# Mutating a nanobody against an acidic helix of a splicing factor

A leucine set among acidic side chains marked this site, a mostly helical patch on serine arginine-rich splicing factor 4-like isoform X14 from Otomorpha.

Target, possibly a single domain: MQDAVTETGRWAFPLPCGVFQKKVLSLLLDIRHRLKETQPASSAVHIERMDTMEDFELQEQSLSDAQAFDTLVLQISRIGGRNTKDCAHKVLDRLFTNSLMAKFNLKGKGKRGKRPLEGTKVYRAIQEGIMKFDKAATEEFIKGSVAEHLKHAPQRTGGGGFSMP

Starting nanobody: QVQLVETGGGLVQAGGSLRLSCVASGGTSSVSVFGWFRQAPGKERDFVAGIRTNKRRIYYQDSVKGRFTISRDNAKNTVYLQMNSLKPEDTAVYYCKALFLTAYDPFYFSEVWGRGTLVTVSS

Modelled complex:
């Protein structure tokens, strides 16, 4: 498709309407294609959700590798949320099923039958990922948000019915 | 009391292959999670690969993906590590780790380590 040309060369325009539309659309498609080529290989968060304590322990072991830890922190930082509390809840929901989440509390001391999440490499990755995303987030607020979401997990598995077919 | 015995280590040239085995014995319950770790001279012990009972969830360290394959035989309580395309940087003592449940606390796994097996990859 050629541009309109005048003998004076000052005015390459106006183009006929159909020629203009085709040229603009062609340029937009080329721009869109170029933008797709310059995007990172994938912007989607690829976190395999943990459903059992075996899944958790396997993930925890894998995080002894510093590269794996940093990758998980980065993946968590990309989950996002409207605020710190929403982000913490979305991160937990992405990483854990409700049935697994119900087996944890944050600190664990003084409560039988629950695994403490604080002190694990998984929790450290959650904390670092949220703080990387949300510069206003504090450790204390993240702890509170996580503890609240963990506390309510049994209600979501046992009484809610929302996630069951 | 669960005991782990690793076998299959040795000397191999770069580009070669080895297969490590780790047998768990002495316990009444099956192993829930097997892991392979390695420790190079002067370094801390690094995670290499891990596998759970149903074999659906497998993790690998990034540097070994595509070269190493973890598998398990639940009937024999055995985990394997097939190591292909070996490089000198894979030289380390390889340790097997097993996690299993105890009767006292169903939310914590007991862990046991093997003695390790030396893998040396020469250039």

All structures and outcomes here were computed, and nothing was measured at the bench. Each round mutated the template, meaning the best design so far. Numbering runs sequentially along each chain and follows no antibody scheme.

## Round 1: tyrosine 59 to phenylalanine, leucine 99 to arginine

In CDR2, Tyr59 lay against target Leu58, Gln59 and Ser62 and hydrogen-bonded to that glutamine. In CDR3, Leu99 touched target Glu57.

The model said these mutations greatly weakened the interface. No reliable pose emerged, so the missing hydroxyl and the long, charged arginine both remained suspects.

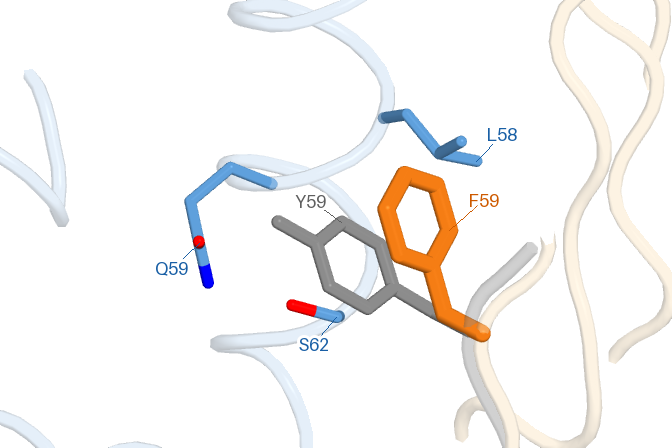
Tyrosine 59 to phenylalanine on the template's pose, with the old side chain gray, the new one orange, and target Leu58, Gln59 and Ser62 blue. These views use one predicted model apiece and draw its polar contacts as dashes; the text counts only contacts that most of the models share.

## Round 2: phenylalanine 107 to asparagine, tyrosine 108 to leucine

These CDR3 aromatics rested on a target loop, Phe107 against Gly113 and Tyr108 against Arg115 and Pro116.

As a result of the pair, predicted affinity was gained, and the variant became the template. Asn107 hydrogen-bonded to the backbone of target Gly113, while Leu108 had no lasting contact. A small amide may have suited exposed backbone better than a ring did.

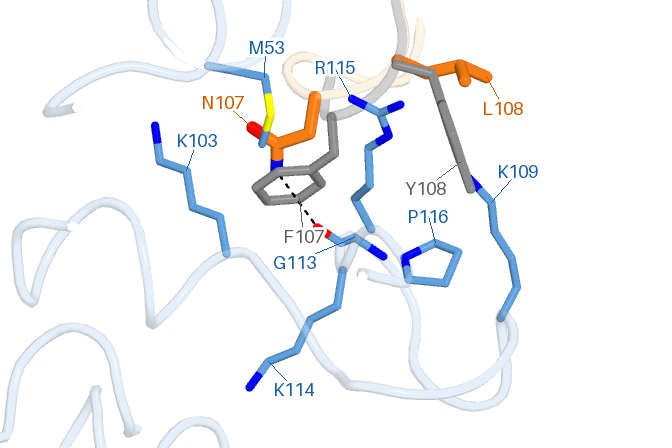
Phenylalanine 107 to asparagine and tyrosine 108 to leucine, with target residues including Gly113, Arg115 and Pro116.

## Round 3: valine 33 to isoleucine, phenylalanine 34 to methionine

In CDR1, Val33 sat against target Glu54 and Leu58, and Phe34 grazed target Gln61.

For this variant, binding was expected to increase, and both mutations were carried forward. Ile33 also reached target Glu57, while Met34 made no stable contact. Binder Arg52 settled against target Asp55, although it and binder Thr53 lost polar bonds to Glu54. Isoleucine's extra carbon plausibly improved the fit, but its effect was not isolated.

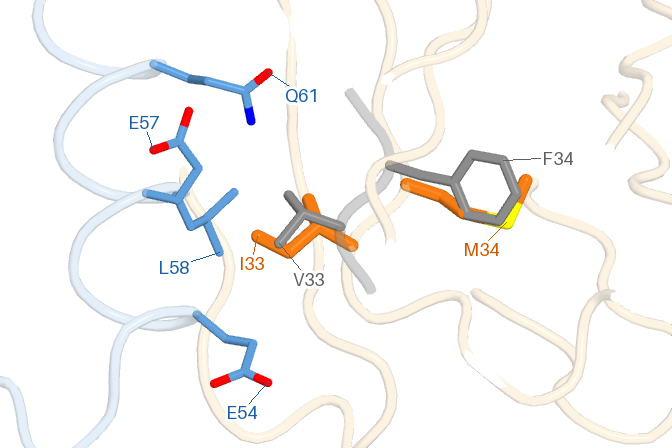
Valine 33 to isoleucine and phenylalanine 34 to methionine, with target Glu54, Glu57, Leu58 and Gln61.

## Round 4: serine 32 to glycine, arginine 52 to lysine

Ser32 in CDR1 touched target Glu54. Arg52 in CDR2 lay along target Glu54 and Asp55, forming a salt bridge with the latter.

With both mutations in place, modelled binding was about the same, so the template stayed. Gly32 only brushed Glu54, while Lys52 kept the bridge and hydrogen-bonded to target Thr52. One long cation apparently stood in for another.

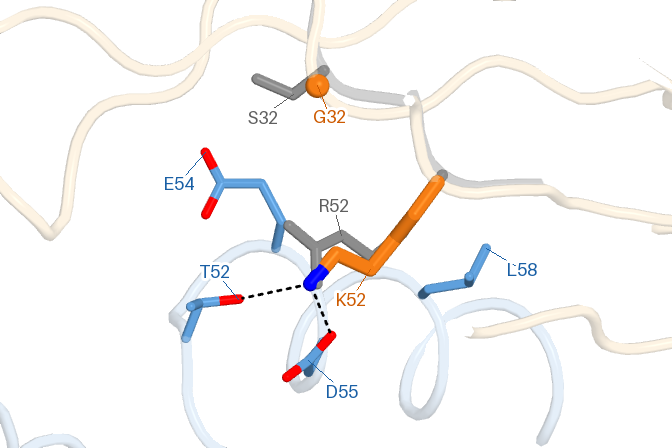
Serine 32 to glycine and arginine 52 to lysine, with target Thr52, Glu54, Asp55 and Leu58.

## Round 5: leucine 99 to lysine, phenylalanine 109 to asparagine

Within CDR3, Leu99 met target Glu57, and Phe109 covered target Met53, Glu54 and Glu57.

According to the model, the interface was much weaker, and the binder could not be placed with confidence. Asparagine probably could not replace the ring's broad surface, though a cation at position 99 was again a suspect.

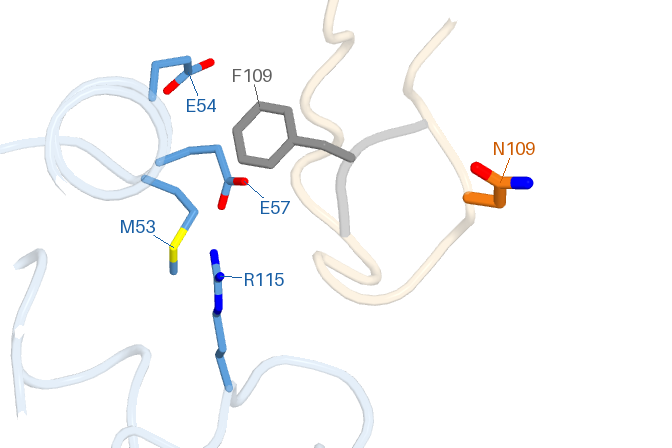
Phenylalanine 109 to asparagine on the template's pose, with target Met53, Glu54, Glu57 and Arg115.

## Round 6: isoleucine 33 to valine, arginine 52 to leucine

Binder Ile33 spanned target Glu54, Glu57 and Leu58, while Arg52 touched target Glu54 and paired with Asp55.

Predicted affinity was neither gained nor lost, and the template was retained. Val33 gave up Glu57, Leu52 rested on Glu54 and Leu58, and binder Asn107 picked up target Lys103. Nonpolar packing may have offset the lost salt bridge.

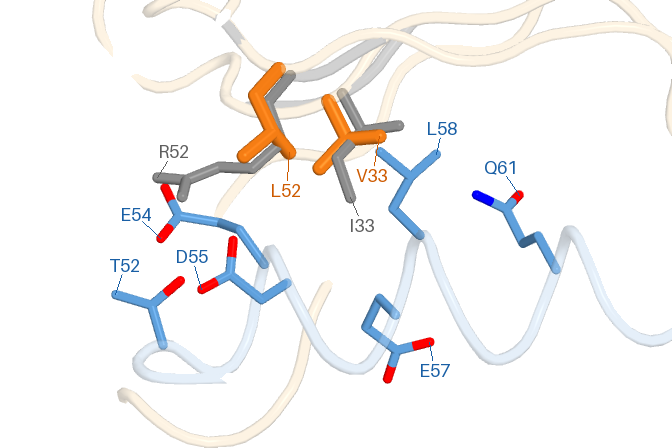
Isoleucine 33 to valine and arginine 52 to leucine, with target residues including Glu54, Asp55, Glu57 and Leu58.

## Round 7: arginine 52 to histidine, phenylalanine 109 to methionine

Binder Arg52 bridged to target Asp55, and Phe109 lay over target Met53, Glu54 and Glu57.

Binding of this variant was expected to fall far below the template's, and no trustworthy pose was found. Position 52 had tolerated other residues, which pointed toward the lost ring, although histidine could also have fitted poorly.

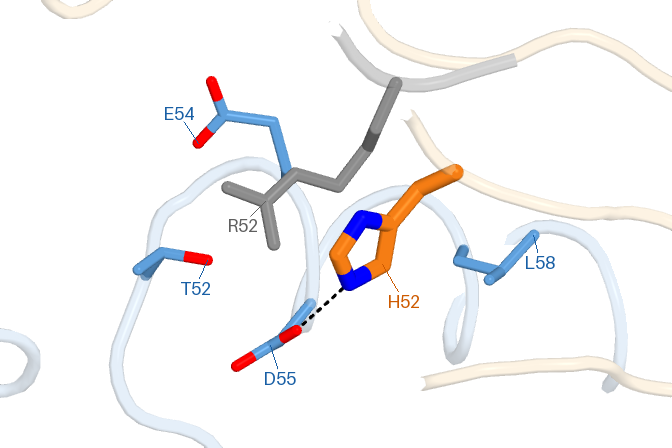
Arginine 52 to histidine, with target Thr52, Glu54, Asp55 and Leu58.

## Round 8: arginine 56 to proline, aspartate 105 to asparagine

Both residues were peripheral: Arg56 in CDR2 skimmed target Glu48, and Asp105 in CDR3 skimmed target Gly113.

With these mutations in place, predicted binding was stronger, giving a new template. Pro56 still only grazed Glu48, and Asn105 held no contact. Nearby, however, binder Lys55 gained a salt bridge to target Asp55, and Arg52 shifted its packing from that aspartate to target Leu58. Proline may have steadied CDR2, or shedding a negative charge may have helped near an acidic surface.

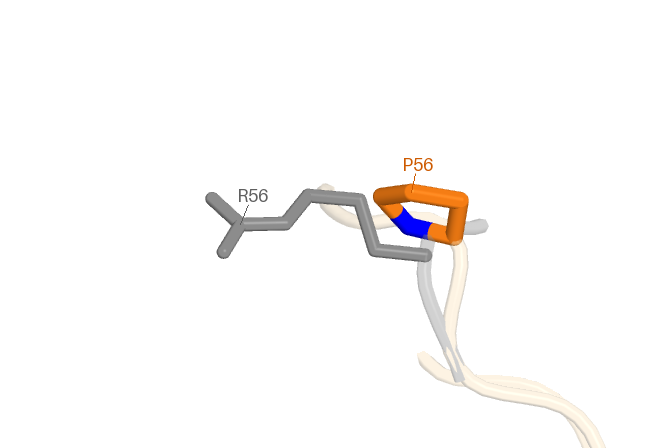
Arginine 56 to proline, with no target residue near enough to draw.

## Round 9: tyrosine 59 to methionine, leucine 99 to proline

Binder Tyr59 still hydrogen-bonded to target Gln59, whereas Leu99 now scarcely reached target Glu57 and Gln61.

The model said the pair weakened the interface, so it was dropped. Met59 kept tyrosine's packing partners without the hydrogen bond, and Pro99 touched Glu57. CDR3 gained other contacts, but salt bridges from binder Lys55 to target Asp55 and binder Arg57 to target Glu48 disappeared. The polar losses probably outweighed the gains.

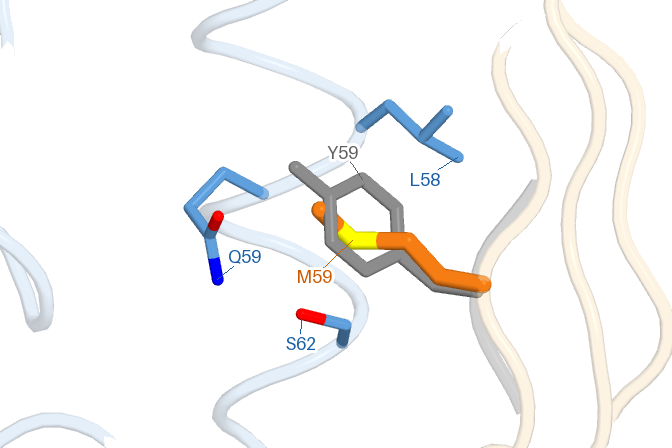
Tyrosine 59 to methionine, with target Leu58, Gln59 and Ser62.

## Round 10: asparagine 54 to arginine, alanine 103 to arginine

Neither Asn54 in CDR2 nor Ala103 in CDR3 consistently touched the target.

As a result of these mutations, much predicted affinity was lost. Neither arginine found a partner, binder Lys55 lost its salt bridge, and Arg52 left target Leu58. The added bulk or charge may have disturbed the loops.

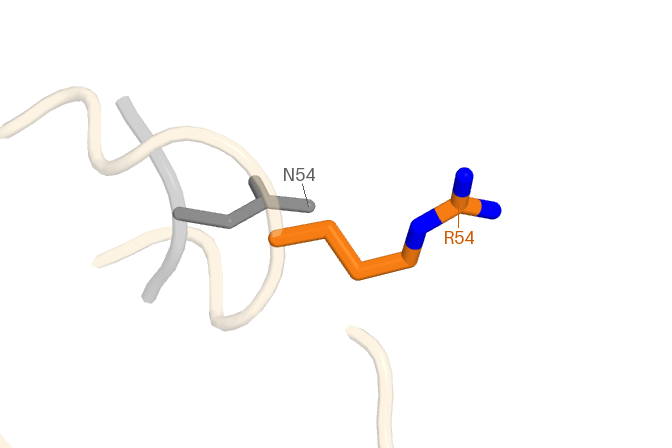
Asparagine 54 to arginine, with no target residue within drawing range.

## Round 11: isoleucine 33 to tyrosine, lysine 55 to asparagine

Binder Ile33 nestled against target Glu54, Glu57 and Leu58, and Lys55 paired with target Asp55.

Once both were changed, binding was expected to decrease sharply. Tyr33 kept Leu58 but left the glutamates and hydrogen-bonded to target Gln61, while Asn55 lost touch with the target. Binder Arg57 came off Leu58, and Tyr59 lost its hydrogen bond. Crowding by the ring and the missing charge were both plausible causes.

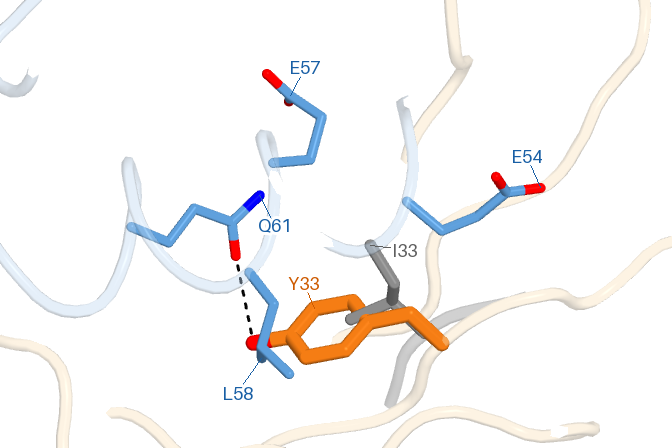
Isoleucine 33 to tyrosine, with target Glu54, Glu57, Leu58 and Gln61.

## Round 12: arginine 52 to leucine, asparagine 54 to arginine

Binder Arg52 made polar bonds to target Thr52 and Asp55 and leaned on Glu54 and Leu58. Binder Asn54 had no regular partner.

With the pair in place, computed binding roughly matched the template, which stayed. Leu52 lay against target Glu54, Asp55 and Leu58, and Arg54 remained unengaged. Leucine's packing again seemed to compensate for arginine's polar bonds.

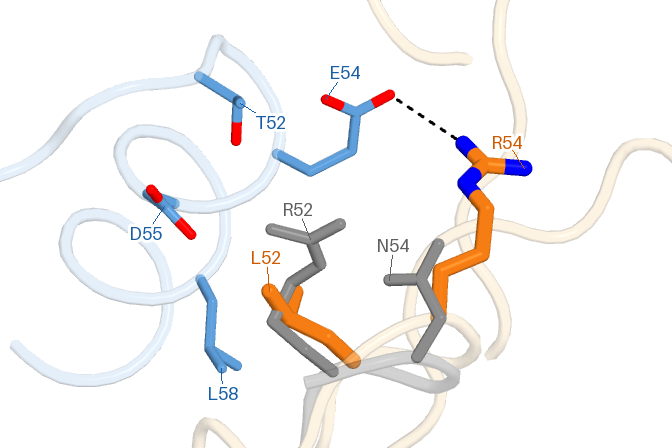
Arginine 52 to leucine and asparagine 54 to arginine, with target Thr52, Glu54, Asp55 and Leu58.

## Round 13: serine 32 to tryptophan, proline 106 to arginine

Binder Ser32 sat against target Glu54, while Pro106 in CDR3 made no persistent contact.

The model reported a far weaker interface, with no dependable pose. Tryptophan may have been too large, or CDR3 may have needed proline's rigidity.

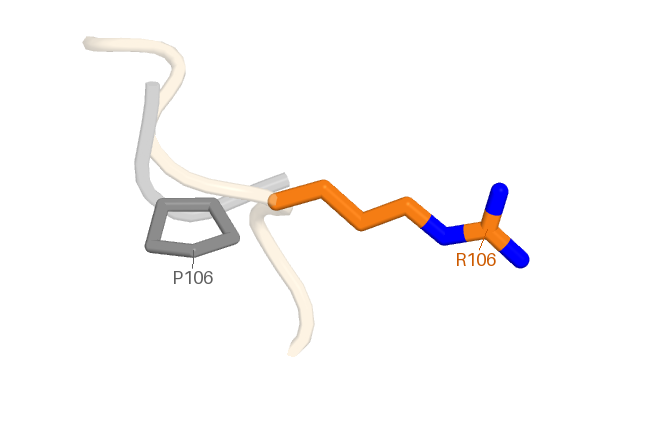
Proline 106 to arginine on the template's pose, with no target residue near enough to draw.

## Round 14: isoleucine 33 to valine, leucine 101 to asparagine

Binder Ile33 contacted target Glu54, Glu57 and Leu58, and Leu101 in CDR3 just brushed Glu54.

These mutations cost a great deal of predicted affinity. Val33 lost Glu57, and Asn101 still grazed Glu54. Binder Arg57 lost its bridge to target Glu48, and binder Asp62 approached the like-charged target Asp65. Since valine had been tolerated in round 6, a structural role for Leu101 seemed possible.

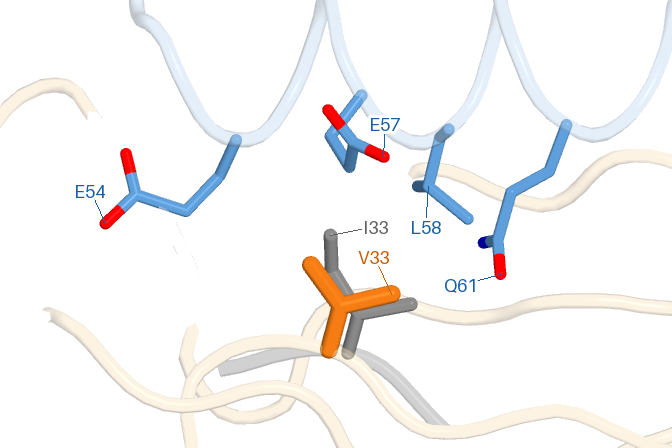
Isoleucine 33 to valine, with target Glu54, Glu57, Leu58 and Gln61.

## Round 15: arginine 52 to asparagine, proline 106 to tyrosine

Binder Arg52 engaged target Thr52, Glu54, Asp55 and Leu58, while Pro106 had no firm contact.

For this variant, binding was expected to drop steeply. Asn52 hardly reached the helix, and Tyr106 found no partner. Asparagine offered neither a positive charge nor leucine's nonpolar surface, a possible cause alongside the loss of proline.

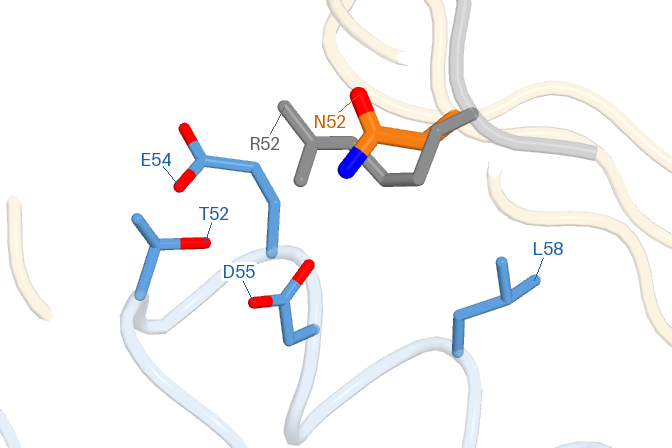
Arginine 52 to asparagine, with target Thr52, Glu54, Asp55 and Leu58.

## What this target wants from a binder

The best design combined the mutations of rounds 2, 3 and 8. It had a confidently modelled interface and was predicted to bind far better than the starting nanobody.

Final sequence: QVQLVETGGGLVQAGGSLRLSCVASGGTSSVSIMGWFRQAPGKERDFVAGIRTNKPRIYYQDSVKGRFTISRDNAKNTVYLQMNSLKPEDTAVYYCKALFLTAYNPNLFSEVWGRGTLVTVSS

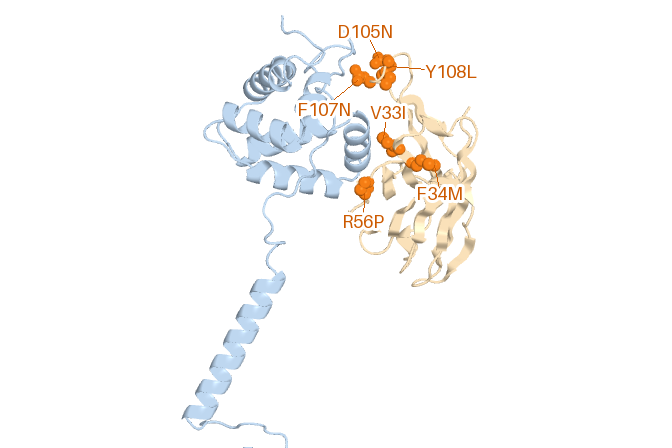
The final complex, with the target pale blue, the binder pale orange and the mutated side chains as orange spheres.

The predictions favored nonpolar packing around target Leu58, bordered by well-placed positive charge. Binder Arg52, Lys55 and Arg57 converged on target Asp55, and Arg57 also reached Glu48. Binder position 52 accepted a long cation or leucine, position 33 did best with isoleucine, and position 32 with something small.

They also favored keeping binder Tyr59 for its hydrogen bond to target Gln59, and Phe109 as a ring over target Met53, Glu54 and Glu57. Binder Asn107 supplied an amide for the backbone of target Gly113. Binder Phe37, Phe47 and Lys97 held target Gln61 but were never varied.

Because mutations came in pairs, the warnings are tentative. The predictions disfavored bulky rings at binder positions 32 and 33, cations at 99, and arginine at 103. They also argued against replacing Leu101 or Pro106, which may have shaped CDR3 while hardly meeting the target.